Editing a helical minibinder against a bacterial DUF3168 protein

The surface this binder covered was a stretch of neighbouring strands on a bacterial DUF3168 domain-containing protein, bordered by loops. It offered a mixture of aromatic rings, small polar side chains and charges.

The target sequence: MKIVQDALRPTGIPAFAGAWRPTATQPTAPEQYLVYTTMTREDEHWDDAFQRYRVYVYLNLWSANDPTTAISTVRAAMRQAGFAMLEESDSYSAEARQALVAWTWVFWSEPDNRSEELP

The starting binder, of 93 residues: HSSSESSEEKEKRERRKLKKRLEELYEEISEIYEKYGKKMDDKEFRRLYENAVKDYKKAMKNAKTAEEFRYEVVAFLNVLGNLQMMVRTWLRR

Co-folded model of the target and the binder:
Amino acid sequence: MKIVQDALRPTGIPAFAGAWRPTATQPTAPEQYLVYTTMTREDEHWDDAFQRYRVYVYLNLWSANDPTTAISTVRAAMRQAGFAMLEESDSYSAEARQALVAWTWVFWSEPDNRSEELP
Amino acid sequence: HSSSESSEEKEKRERRKLKKRLEELYEEISEIYEKYGKKMDDKEFRRLYENAVKDYKKAMKNAKTAEEFRYEVVAFLNVLGNLQMMVRTWLRR
């Protein structure tokens, strides 16, 4: 979860885990917002001693306006964070009166030597 | 005669439509979970569903306006879409 929040922070678009709903302090939706969910899976085995994990991110952009700039911004942020895009679709929900852009992103967890190479 | 529909009548009609749509989404979410929940045995898949159950009960008690039901429809569309994508990812394992 933290890795996704950090990846999306540069976009400036509000991001919520799981869902957005009105609250007393935020009674209306932002004009654009992101909703994300993750799933982690064990990677293919190369041998019994080595294991990598895939983190899938299911990311939705809900937009009351033209989403074009937000799409470019989200793509750039996710790629900068090391995610690869598996799927992207956009549509319009008349019920929601919003554009919906849905993605699946994947990140591969690397072997244990990554912490030694901090930039 | 009410030759023009009042704003109160439009609100009531829209509210009923959105409430019905929310019920349909909840049924679809429940069906997906019944089919895949045990097989997948995934913590995030289960959490998303369990939150949807709680949120549905709250929405049915507390939502009063068409706008409130519309936000719930959006939230449940998001949940349904994510559950479907998670299943698709799992099936490709």

All the structures and outcomes here came from modelling, so they are plausible predictions that no experiment has checked.

The binder had three helices, and the third made most of the contacts. Its early residues met the target's loops around W20 and E95, its middle lay over target W62, N60 and Y58, and its end reached target Y56 and R41. Each variant was compared with the parent, the best design so far, and its edits were kept only if it ranked better. Edited positions always belong to the binder.

F76A+N78G+R93Q ranked level with the parent. In helix 3, F76 had only grazed target R21, but N78 had hydrogen-bonded to target G18, N60 and W62, bonds that glycine gave up. In the terminal loop, Q93 replaced a like-charge approach to target R41 with a hydrogen bond to target Y56. Losses and gains may have cancelled.

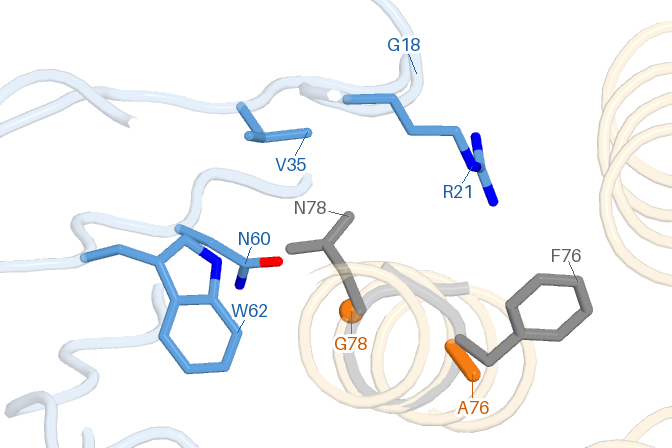
N78G and F76A near target G18, R21, N60 and W62, with old side chains gray, new ones orange and target residues blue. Dashes in these pictures mark polar contacts in a single prediction; the discussion ignores those that don't recur across predictions.

L77Q made no appreciable difference to the ranking. This helix 3 leucine had rested against target W62, whereas glutamine hydrogen-bonded to target S93 and E95. A polar contact apparently could stand in for a hydrophobic one here.

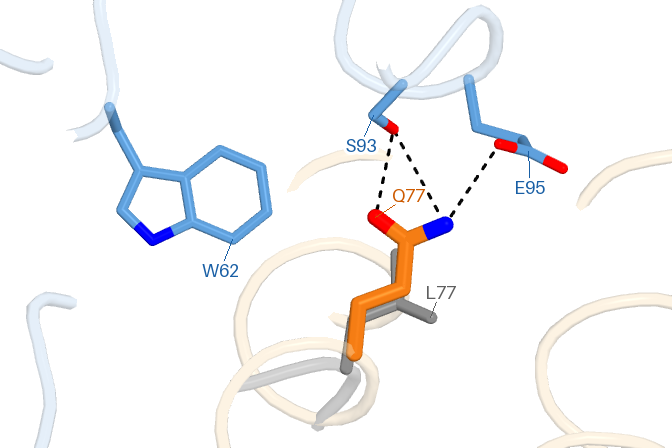
L77Q beside target W62, S93 and E95.

M40Y+L77N underperformed in silico. At the end of helix 1, M40 had brushed target M39, and tyrosine found no lasting partner. N77 kept little contact with target W62 and lacked the hydrogen bonds glutamine had made, perhaps because it was shorter. Either edit could have been responsible.

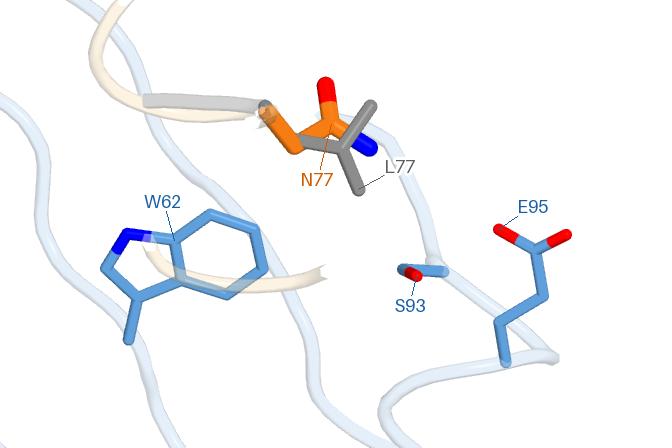
L77N with target W62, S93 and E95.

R70E+E72A was predicted to weaken binding greatly. Early in helix 3, R70 had lain along target E95, A96 and R97 and hydrogen-bonded to the E95 backbone, while E72 formed a salt bridge with target R21. Neither replacement engaged the target, and binder N78 lost its bonds to target N60 and W62. Together the edits seem to have loosened the helix's hold on both loops.

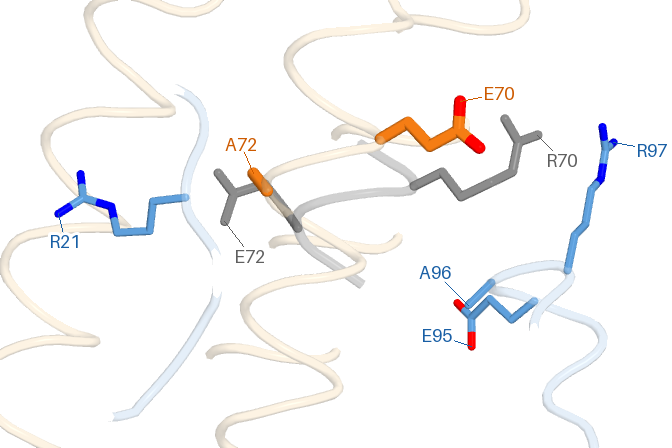
R70E and E72A with target R21, E95, A96 and R97.

R21Q+L48Q+E67D ranked worse than the parent. In helix 1, the neutral Q21 still touched target E95 but lost arginine's salt bridge to it. Q48, in helix 2, settled against target T37, and D67, in helix 3, gave up a faint contact with target T28. The salt bridge was the most visible loss, though the cause was not isolated.

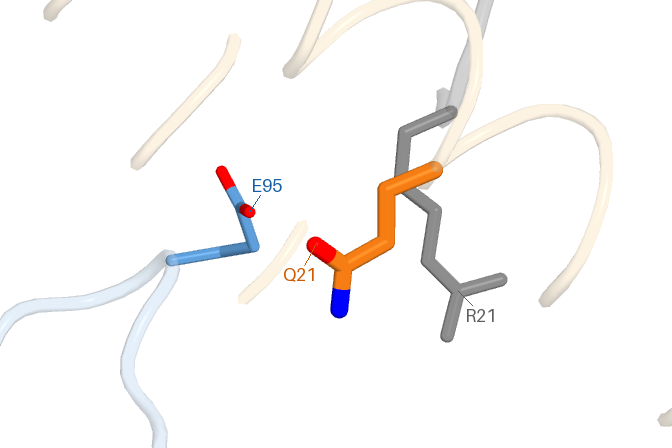
R21Q next to target E95.

E44D+E68D outperformed the parent in silico and took its place. In helix 2, E44 had merely skimmed target T38, while the shorter aspartate lay against target M39 and hydrogen-bonded to the T40 backbone. Position 68, in helix 3, had no regular partner before or after. The new contacts suggest that a short acid suited this strand, but the edits were tested only together.

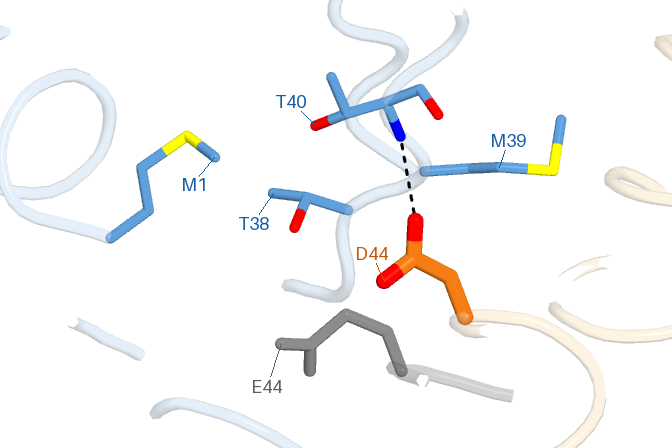
E44D alongside target T38, M39 and T40.

A75D+L77M+M85E, all in helix 3, ranked far worse. D75 gained a salt bridge with target R21, and M77 preserved the contact with target W62. M85, however, had nestled among target Y58, A102 and W103, and glutamate kept only Y58. Placing an acid near target E87 may have added to the cost, although the other edits could not be excluded.

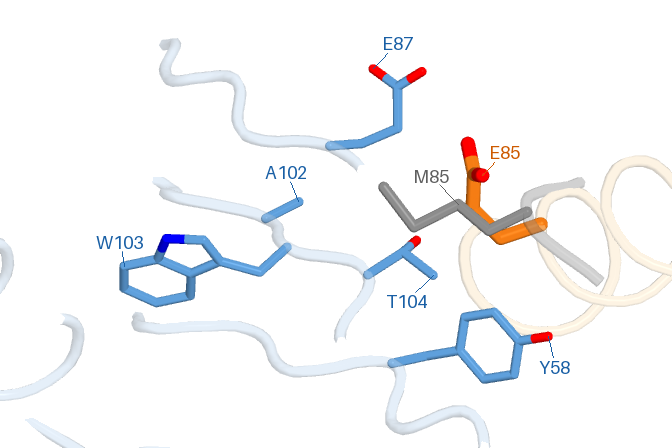
M85E among target Y58, E87, A102 and W103.

V74L was predicted to weaken binding. This helix 3 valine had fitted against both target W62 and A96, but leucine touched only A96, and binder Y71 lost its hydrogen bond to the target A29 backbone. The site probably suited the smaller side chain.

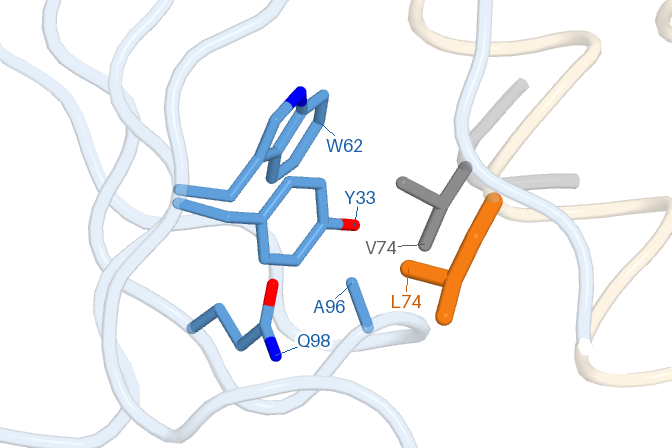
V74L near target W62 and A96.

D44Y+Y71L+E72Q probably underperformed in silico, though the result was uncertain. Y44 traded the backbone bond to target T40 for contact with target M1 and T38. In helix 3, L71 hardly reached target W20 and P22, where the tyrosine ring had rested, and Q72 lost the salt bridge to target R21. Any of these losses might have mattered.

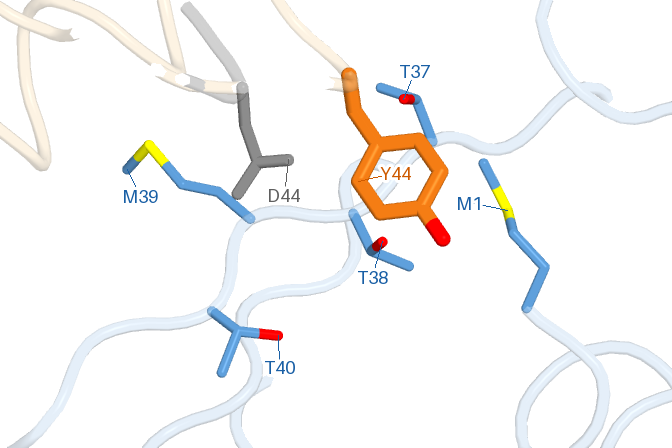
D44Y with target M1, T38, M39 and T40.

M85R was predicted to strengthen binding, and it became the parent. Arginine kept methionine's contact with target Y58 and added hydrogen bonds to target N60 and the W103 backbone, although binder N82 lost its own bond to N60. A long side chain tipped with hydrogen-bond donors seemed to suit this spot, where glutamate could have offered none.

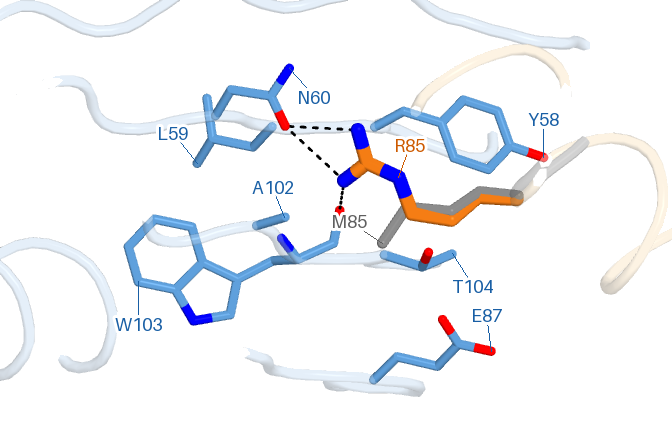
M85R with target Y58, N60 and W103.

T89V underperformed by a wide margin in silico. Late in helix 3, threonine had touched target Y56 and hydrogen-bonded to target Y58. Valine, similar in shape but without the hydroxyl, touched both rings and target M39 but lost that bond. Binder R92 also lost its salt bridge to target E87. In this parent, extra hydrophobic contact apparently did not make up for the polar losses.

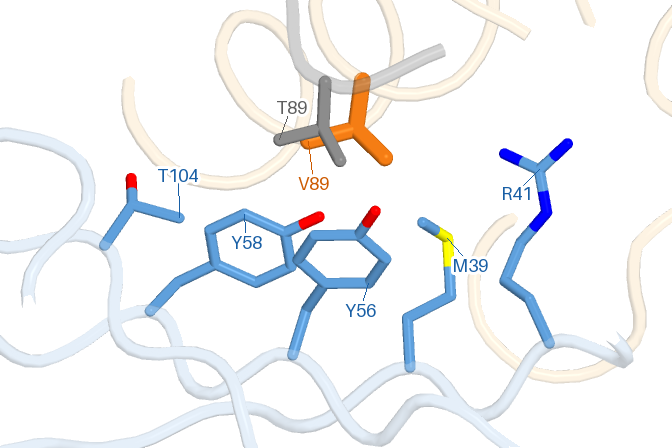
T89V near target M39, Y56 and Y58.

N82T+T89V ranked about the same as the parent. The same two polar contacts were missing, but in mid-helix 3, T82 lay against target T37 and Y58, giving up asparagine's hydrogen bond to T37. Binder R85 also gained a bond to the target L59 backbone. N82T thus appeared to offset the valine's penalty, so the need for a hydroxyl at 89 depended on its surroundings.

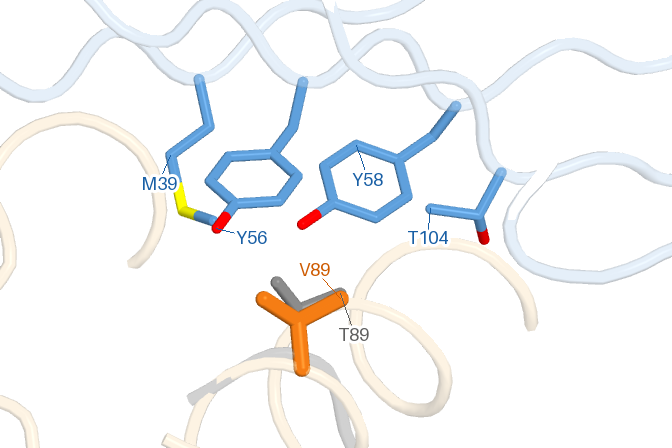
T89V beside target Y56 and Y58.

S2L left the predicted binding essentially unchanged. The position lay in the binder's opening loop, where neither serine nor leucine engaged the target.

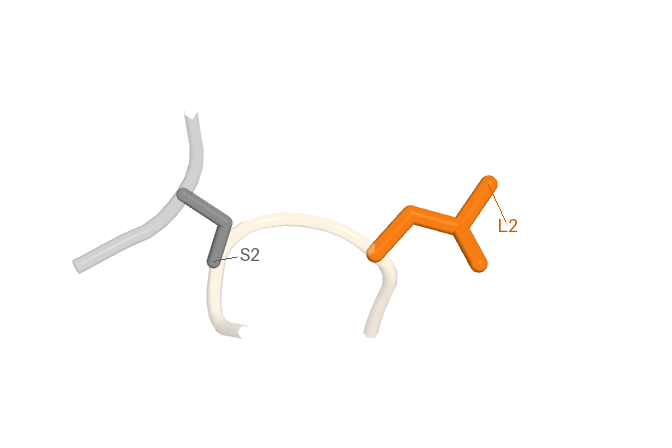
S2L, with the old binder laid onto the new pose and no target residue close enough to draw.

E24Q+N82T+R93Q ranked better and became the parent. Position 24, in helix 1, stayed clear of the target, and T82 again sat against target T37 and Y58. R93 had formed a salt bridge with target D43 but had also lain close to the positive target R41 and R54. Glutamine instead hydrogen-bonded to target R41 and Y56, and binder D42 gained a salt bridge with R41. Relief of repulsion was a plausible contributor, though R93Q was never tested alone.

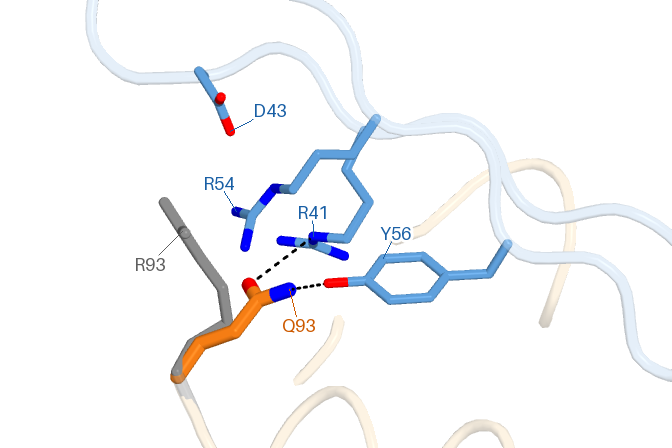
R93Q among target R41, D43, R54 and Y56.

With F76K, the ranking stayed roughly where it was. Phenylalanine had made only glancing contact with target R21, and lysine put a like charge nearby without evident cost, perhaps because it was flexible and at the interface's edge.

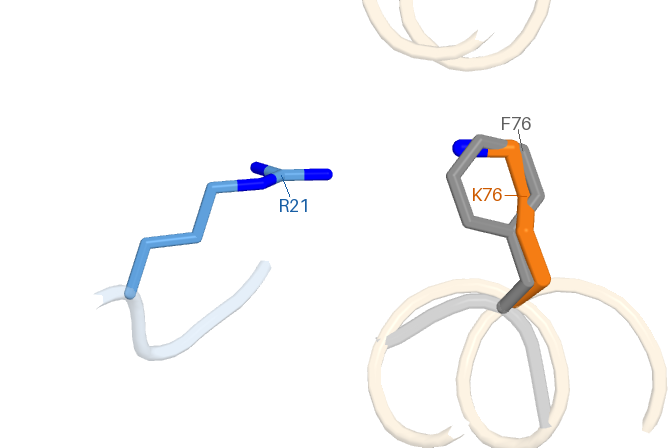
F76K near target R21.

E14D+Y71F performed on a par with the parent in silico. Position 14, in helix 1, was away from the interface, and F71 lay against target W20 and P22 just as tyrosine had. The ring seemed sufficient without its hydroxyl.

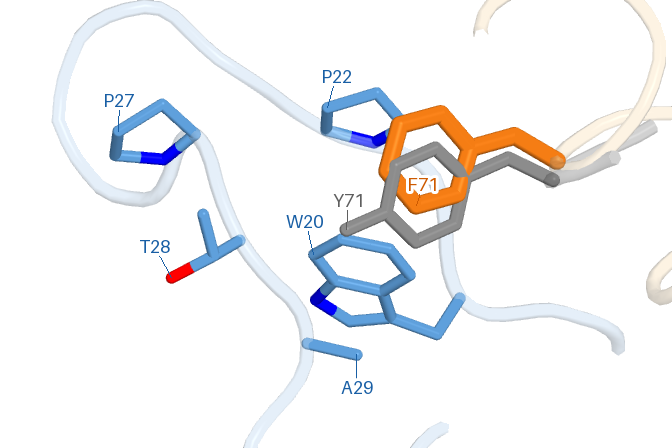
Y71F with target W20 and P22.

R21V+D55E+V73M was predicted neither to strengthen nor to weaken binding. Binder V21 lost contact with target E95, while M73, in helix 3, settled against target E95 and A96. In helix 2, E55 kept aspartate's salt bridge to target R21. Methionine may have compensated, or the bridge to E95 may have mattered less than the earlier R21Q variant suggested.

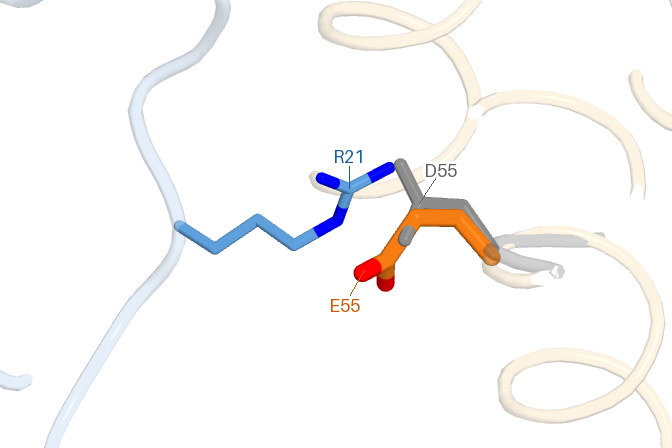
D55E beside target R21.

The best design carried E24Q+E44D+E68D+N82T+M85R+R93Q. It ranked far better than the start, with a confidently predicted interface.

The final sequence: HSSSESSEEKEKRERRKLKKRLEQLYEEISEIYEKYGKKMDDKDFRRLYENAVKDYKKAMKNAKTAEDFRYEVVAFLNVLGTLQRMVRTWLRQ

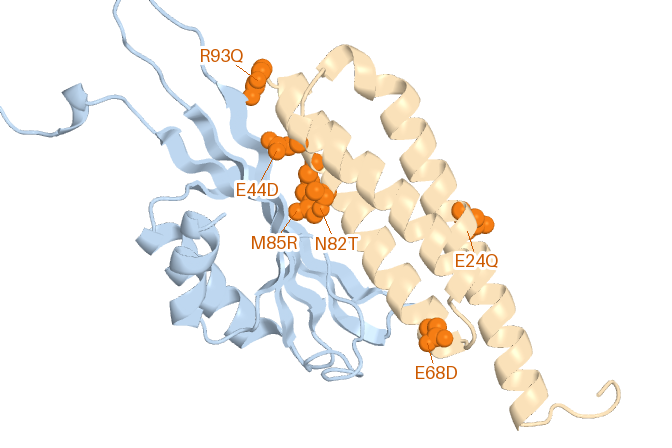
The final complex, with the target pale blue, the binder pale orange and side chains that differ from the start as orange spheres.

What the predictions favored was a helix laid across the target's strands and held at the loops. Near the loops, the best design had R70 along the target backbone at E95, an aromatic ring at 71 against target W20 and P22, and acids at 55 and 72 facing target R21. Over target W62, valine was preferred at 74, while leucine or glutamine served at 77. Binder N78 bonded to target N60 and W62, though it was not shown to be essential.

Further along, the predictions favored threonine at 82 against target T37 and Y58, arginine at 85 reaching target N60 and the W103 backbone, and threonine at 89 bonding to target Y58. A short acid at 44 and a neutral amide at 93 suited the target's M39 to R41 stretch, although both arrived with other edits. They argued against leucine at 74, valine at 89 without threonine at 82, and removing R70 and E72 together. Less firmly, they disfavored an acid at 85 and a positive charge beside target R41 and R54.